# Fitting an antibody to an Archangium response regulator

How can one antibody cover exposed aromatic rings while also satisfying the charged and polar groups beside them? That is the problem posed by this largely helical site on a response regulator transcription factor from Archangium. Burying a ring is generally favorable, but a polar group taken out of water needs a new partner.

Target sequence, possibly a single domain of the protein: MPIARLAREAGLTPREASILDALSRGRSHKEVATELGVAYFTVTTHVRNLFLKLGVNNRIDALNAVRRARPQAEVGL

Starting antibody Fv: VH: EVQLVESGGGLVQPGGSLRLSCAASGFTFSKYAMHWVRQAPGKGLEWVAYIDAGISDTDYADSVKGRFTISADTSKNTAYLQMNSLRAEDTAVYYCSRMEQDEDDNFYLDYWGQGTLVTVSS VL: DIQMTQSPSSLSASVGDRVTITCRASQAIIKNLAWYQQKPGKAPKLLIYAISNLQSGVPSRFSGSGSGTDFTLTISSLQPEDFATYYCQSSQEGVTFGQGTKVEIK

Structure prediction before any mutation:
């Protein structure tokens, strides 16, 4: 259920999953950079990489992509 | 060969508007963030705005927030700066530049256009 | 945002001199520090990125160093074509430029 877990199951790295989780809580890229203690453009690089992996170009579509890619173990409800 | 060409500068009255263009060639435009940097006559460089079209991210200097809008058309390899409510202090040469990175996530502006002059005067 | 303060604001030197320009950041910078050269009427040109990495095509008399809040651009033997204004720039928390240092040939 947490976005970070769904993101990892969709094949994102731990850092990418952490960033997507923060975005799901309405954080800006600059706020994420502060939370993670990294430079602003380091966050935007991770966002670009995770968006490429998911085939999207915005955060709403990225969140929808990881929610739609539910783990197979949860598909039988 | 990477090239960036700015256009759209000119003379405009205070309160007026201009749209600047930055036409890019020689690289995959959507893989890079683009920046606008301006320089008032006899003054230093001032960062203005940034766009990463691939992730729908933008940012602005406080001095231009609410008045300027950066955008891009990746199909035309072009970035734009829409400048509204122009003031005398916006008079400057406006450069566009490409942001490159190294493998250690260090970021820098490796290519610059020739600049386009915006003059805001009565 | 990080503020970048350069010193000196200007200097005069002779051909062959060693020239040193400093840049001080208001907060510590890990490695996101670059230097640019700008000649009158021209666009800025990248010289150095990541504190000390020389951009392709830049003469080896240019070098960069520093850590924390203090950074230095050095020209080991000033040439007539090095008459220009030099800017430091941080990308640590967005893009911020120093105010510039004008180098004049005596």

Residues are numbered sequentially along each chain, not by an antibody convention. None of these antibodies has been made or assayed, and all structures and outcomes are computed. Each trial makes replacements in the template, the best design so far, and is compared with it.

## Trial 1: heavy-chain D57E and light-chain N32L

Heavy-chain D57, in CDR-H2, hydrogen-bonds to target H29 and Y40 and rests against H29. Light-chain N32, in CDR-L1, only grazes target A39. What comes of a longer acid at the first position and leucine at the second?

Prediction: The variant ranks higher, and both replacements enter the template. Each new residue keeps its predecessor's contacts, while heavy-chain Y50 gains a hydrogen bond to target Y40 and light-chain S91 settles against target F41. The interface may fit more closely overall, but neither replacement can be credited alone.

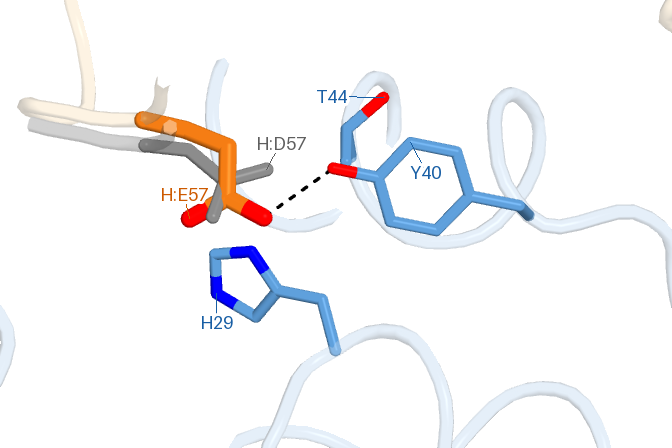
Heavy-chain D57E, with the old side chain in gray, the new one in orange, and target H29, Y40 and T44 in blue. These views use one predicted model apiece and draw its polar contacts as dashes; the text goes by what most predictions agree on, which may be fewer bonds.

## Trial 2: heavy-chain E57T

Heavy-chain E57 now supplies the hydrogen bonds to target H29 and Y40. How does threonine, short and neutral, compare?

Prediction: Computed binding goes down. Threonine still touches target H29, but the hydrogen bonds disappear, as does the contact of light-chain S91 with target F41. Its hydroxyl probably cannot reach the carboxylate's partners.

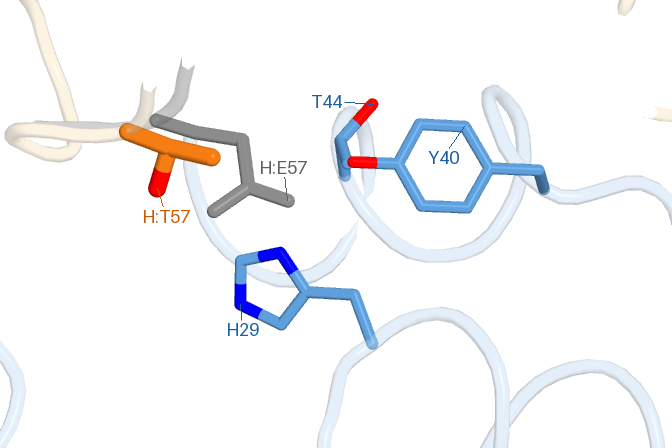
Heavy-chain E57T beside target H29, Y40 and T44.

## Trial 3: heavy-chain E57S, light-chain S91R and G94Y

Serine replaces the heavy-chain glutamate bonded to target H29 and Y40. In CDR-L3, light-chain S91 lies against target F41 and becomes arginine, while light-chain G94, which skims that ring, becomes tyrosine. What does this redistribution of bulk do?

Prediction: The design ranks far lower, with no reliable placement on the target. Lost hydrogen bonds and crowding around target F41 are both plausible causes.

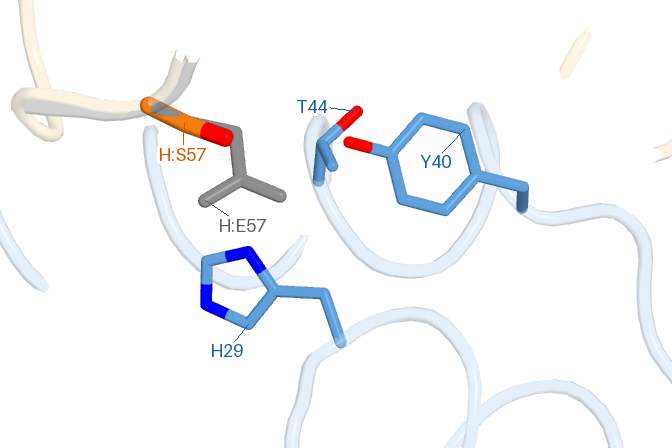
Heavy-chain E57S, overlaid on the template's pose, near target H29, Y40 and T44.

## Trial 4: heavy-chain E57R

The carboxylate of heavy-chain E57 accepts hydrogen bonds from target H29 and Y40. What if a long, positive arginine takes its place?

Prediction: Computed binding drops sharply, and the geometry of the complex becomes uncertain. Arginine's side chain donates hydrogen bonds, so it likely suits these partners poorly.

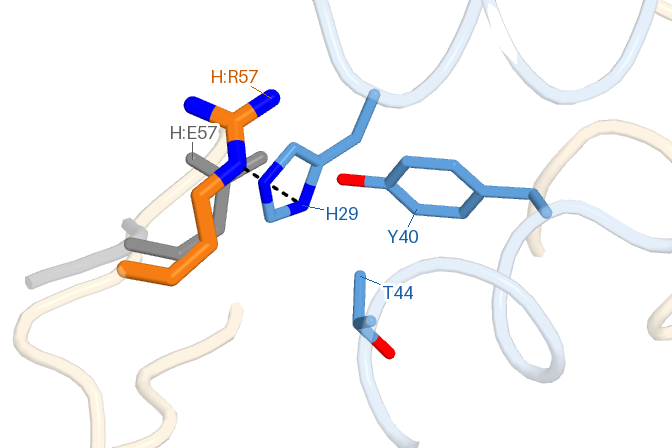
Heavy-chain E57R with target H29, Y40 and T44.

## Trial 5: heavy-chain D52R

Heavy-chain D52, also in CDR-H2, forms a salt bridge with target R48. How does the interface respond to arginine here?

Prediction: This variant ranks far below the template and has no dependable pose. The likely reason is that an attractive charge pair gives way to two bulky, mutually repelling groups.

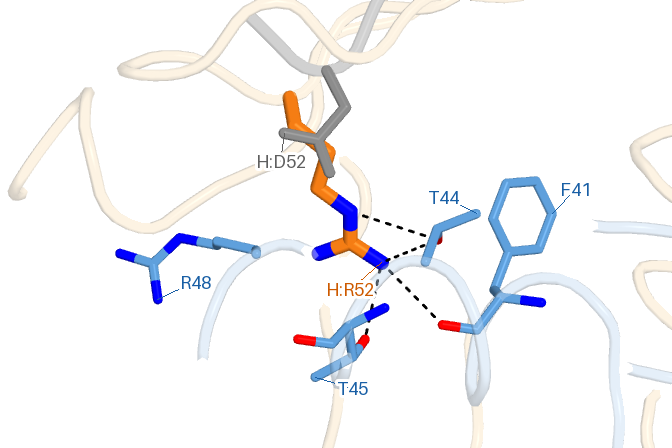
Heavy-chain D52R near target F41, T44, T45 and R48.

## Trial 6: heavy-chain F107L

In CDR-H3, heavy-chain F107 presses against target F41 and T42. Leucine is also hydrophobic, but smaller and without a ring. What is its effect?

Prediction: There is a large fall in computed binding. Leucine retains target F41 but loses T42. Elsewhere, heavy-chain S56 loses its bond to the target N57 backbone and light-chain S91 leaves target F41, although heavy-chain D105 gains a hydrogen bond to target H46. The broad ring may help seat the whole antibody.

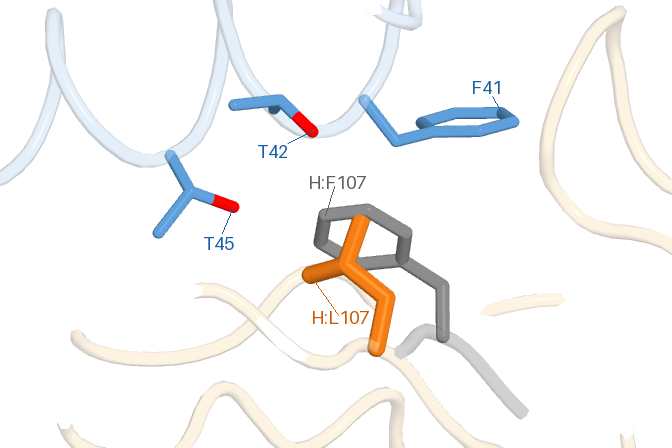
Heavy-chain F107L beside target F41, T42 and T45.

## Trial 7: heavy-chain D52E

Glutamate keeps the charge with which heavy-chain D52 pairs with target R48, and adds a methylene group. Does the length matter?

Prediction: The design ranks much lower, and no clear binding arrangement emerges. Charge alone seems insufficient in this template, where the shorter aspartate may position its carboxylate more comfortably.

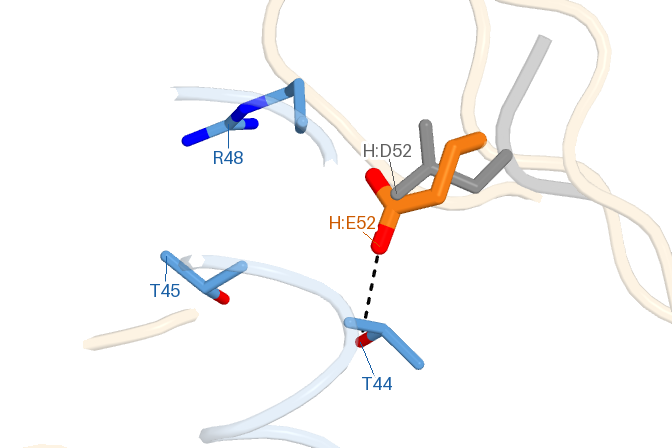
Heavy-chain D52E with target T44, T45 and R48.

## Trial 8: heavy-chain I55L

Heavy-chain I55, in CDR-H2, nestles among target T44, V47, R48 and F51. How does its isomer leucine fare?

Prediction: Computed binding goes down steeply, leaving no trustworthy pose. Because size and hydrophobicity hardly change, shape is the likely explanation: isoleucine branches closer to the backbone and may match this helical surface better.

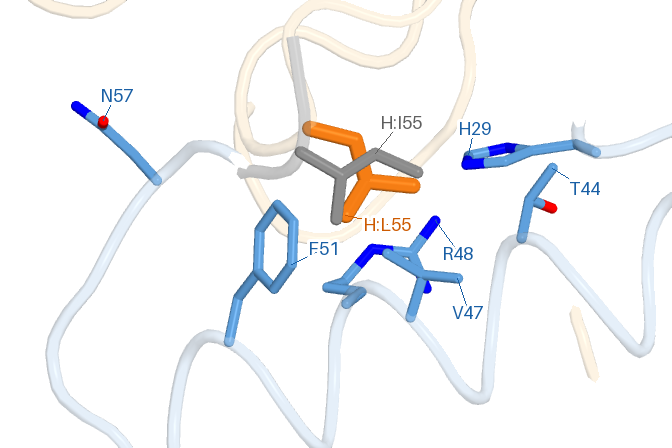
Heavy-chain I55L among target T44, V47, R48 and F51.

## Trial 9: heavy-chain A33H, M99R and F107I

Heavy-chain A33, in CDR-H1, brushes target R48. In CDR-H3, heavy-chain M99 and F107 both cover target F41, with F107 also reaching target T42. What happens with histidine, arginine and isoleucine, respectively?

Prediction: The combination ranks far lower and cannot be placed with confidence. Adding charge and removing a ring may spoil the nonpolar surroundings of target F41, though the individual effects cannot be separated.

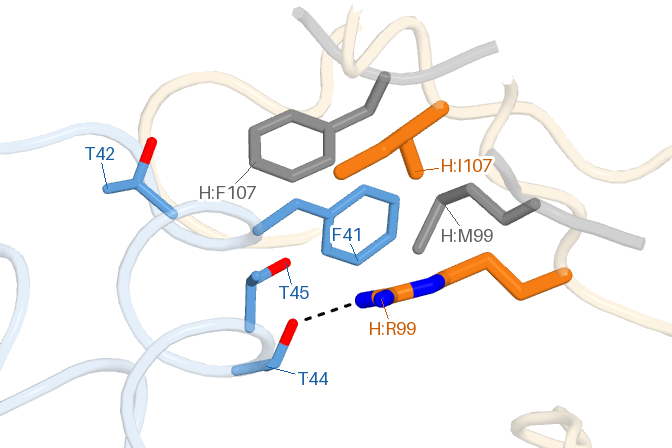
Heavy-chain F107I and M99R near target F41, T42, T44 and T45.

## Trial 10: heavy-chain D59Q and E103P, light-chain G94L

Heavy-chain D59, in CDR-H2, makes a salt bridge with target K30. Heavy-chain E103, in CDR-H3, has no lasting target contact, and light-chain G94 just skims target F41. What follows when they become glutamine, proline and leucine?

Prediction: Computed binding goes up, and all three replacements join the template. The salt bridge is gone, but heavy-chain Q59 rests on target Y40, and light-chain L94 lies against target K30 and Y40. The added packing may outweigh the lost charge pair. Proline still makes no steady contact, and each replacement's share is unknown.

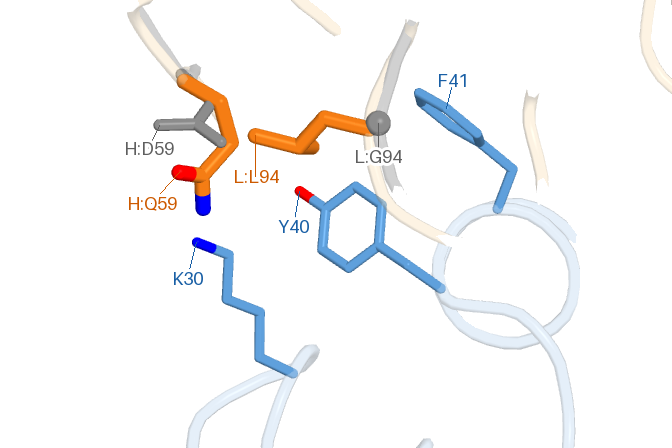
Light-chain G94L and heavy-chain D59Q with target K30, Y40 and F41.

## Trial 11: heavy-chain K31P and Y50S

The backbone of heavy-chain K31, in CDR-H1, hydrogen-bonds to target R48. Heavy-chain Y50, in CDR-H2, contacts target Y40 and F41 and hydrogen-bonds to Y40. How do a rigid proline and a small serine perform?

Prediction: Together they rank far lower, with the pose unresolved. Proline could distort its loop, and serine could leave a gap beside the target's rings.

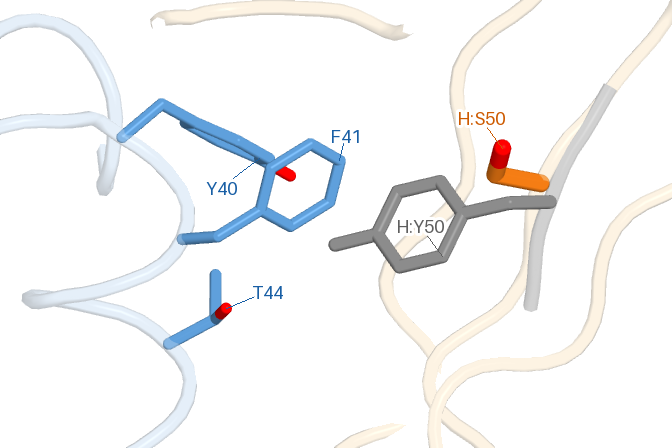
Heavy-chain Y50S, overlaid on the template's pose, near target Y40, F41 and T44.

## Trial 12: heavy-chain S56T

Heavy-chain S56, in CDR-H2, hydrogen-bonds to the backbone of N57 in a target loop. Threonine keeps the hydroxyl and adds a methyl group. What difference does that make?

Prediction: The ranking is essentially unchanged, and the template keeps serine. The hydrogen bond persists, and the methyl group apparently adds little.

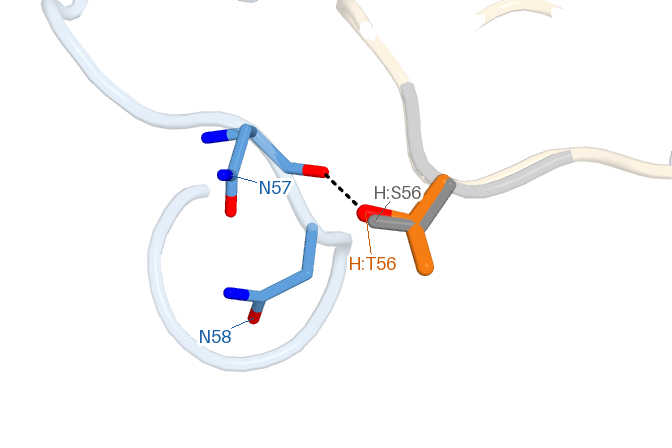
Heavy-chain S56T beside target N57 and N58.

## Trial 13: heavy-chain Y50L

Heavy-chain Y50 offers a ring to target Y40 and F41, and a hydrogen bond to Y40. What results from a smaller, wholly nonpolar leucine?

Prediction: The variant ranks higher and becomes the template. Leucine keeps the contact with target F41 and gives up Y40, while heavy-chain Q59 gains a hydrogen bond to target K30. A compact hydrophobic residue may cover the target's phenylalanine while letting neighbors adjust.

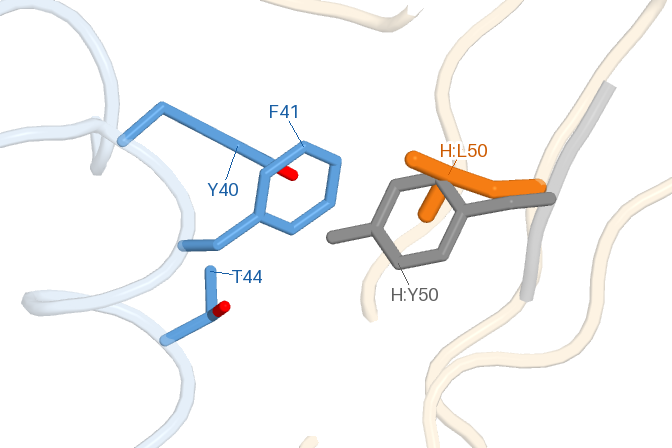
Heavy-chain Y50L with target Y40, F41 and T44.

## Trial 14: heavy-chain I55M and S56T

Heavy-chain I55 sits among target T44, V47, R48 and F51, and heavy-chain S56 bonds to the target N57 backbone. What do flexible methionine and threonine do in their places?

Prediction: Computed binding falls a long way. Methionine retains only target R48, and threonine has no steady contact. Heavy-chain D52 loses its salt bridge, and heavy-chain E57 and Q59 lose hydrogen bonds to target Y40 and K30, respectively. New contacts, from heavy-chain L50 to target Y40 and heavy-chain Q101 to target T44, do not compensate. Since S56T alone is neutral in the previous template, methionine is the likelier cause.

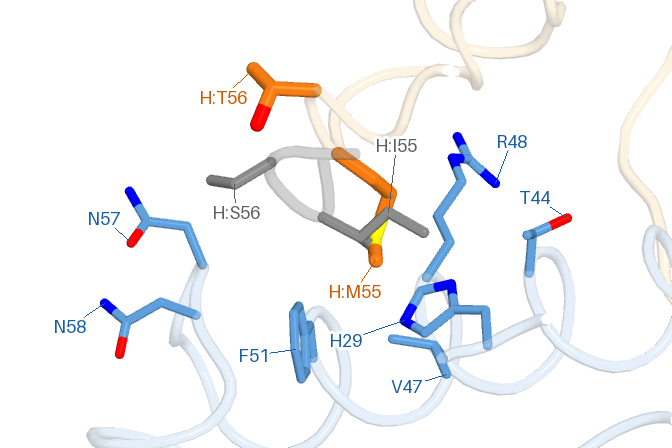
Heavy-chain I55M and S56T near target T44, V47, R48, F51 and N57.

## Trial 15: heavy-chain L50N and D52E

Heavy-chain L50 leans on target F41, and heavy-chain D52 pairs with target R48. How does a polar asparagine combine with a longer acid?

Prediction: The pair ranks lower. Asparagine scarcely reaches target F41, while glutamate keeps the salt bridge, so the longer acid can be accommodated in this setting. Reduced nonpolar packing, a less comfortable bridge, or both may explain the decline.

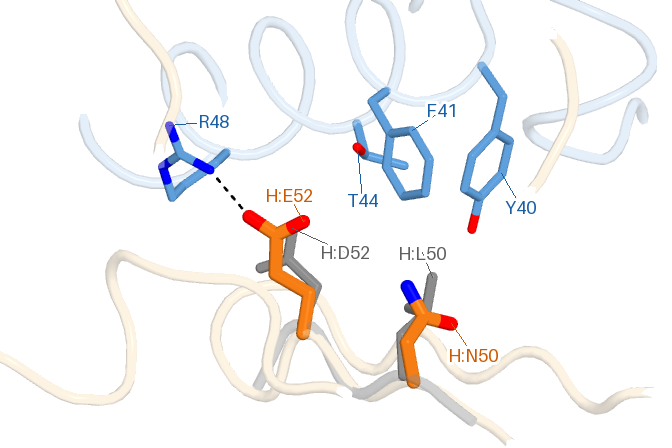
Heavy-chain D52E and L50N with target Y40, F41, T44 and R48.

## Trial 16: heavy-chain A33D and M99F

Heavy-chain A33 lightly touches target R48, and heavy-chain M99 lies against target F41. What is the effect of offering an acid to the arginine and a ring to the phenylalanine?

Prediction: This design ranks far lower and lacks a well-defined pose, so no contacts explain the result. Both pairings look complementary, but there may be too little room for one or both.

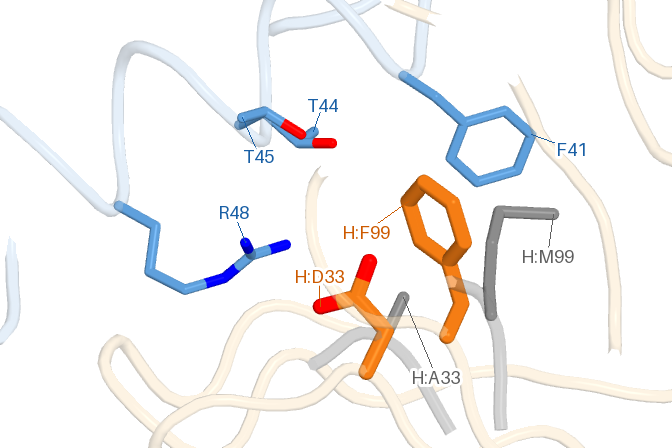
Heavy-chain M99F and A33D, overlaid on the template's pose, near target F41, T44, T45 and R48.

## The design with heavy-chain L50, E57, Q59 and P103 and light-chain L32 and L94

The best design overall comes from trial 13. It carries heavy-chain Y50L, D57E, D59Q and E103P with light-chain N32L and G94L, ranks far higher than the start, and has a confidently predicted interface.

Final sequence: VH: EVQLVESGGGLVQPGGSLRLSCAASGFTFSKYAMHWVRQAPGKGLEWVALIDAGISETQYADSVKGRFTISADTSKNTAYLQMNSLRAEDTAVYYCSRMEQDPDDNFYLDYWGQGTLVTVSS VL: DIQMTQSPSSLSASVGDRVTITCRASQAIIKLLAWYQQKPGKAPKLLIYAISNLQSGVPSRFSGSGSGTDFTLTISSLQPEDFATYYCQSSQELVTFGQGTKVEIK

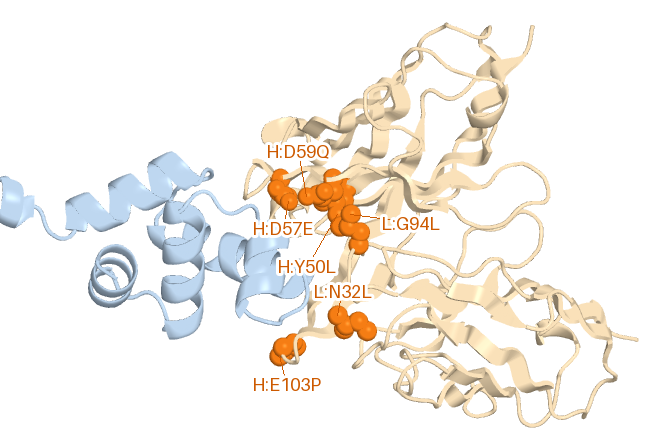
The final complex, with the target in pale blue, the antibody in pale orange, and side chains that differ from the start as orange spheres.

## What this target wants from a binder

The predictions favor a largely nonpolar enclosure for target F41, built from heavy-chain H35, L50, M99 and F107 and light-chain S91 and V95. Leucine is preferred to tyrosine at heavy-chain position 50, yet phenylalanine is strongly preferred to leucine at 107. The patch formed by target T44, V47, R48 and F51 favors the particular shape of heavy-chain I55.

Around this core, the predictions favor heavy-chain D52 opposite target R48, an acid at heavy-chain position 57 for target H29 and Y40, and a small hydroxyl residue at heavy-chain position 56 for the target N57 backbone. Target K30 and Y40 accept heavy-chain Q59 and light-chain L94 without needing the original salt bridge.

They disfavor arginine in place of heavy-chain D52 or E57, threonine in place of E57, and even conservative replacements at heavy-chain D52, I55 and F107. Combinations that put charge, extra bulk or small polar residues in place of the side chains around target F41 also rank lower, although the blame there cannot be assigned to any single replacement.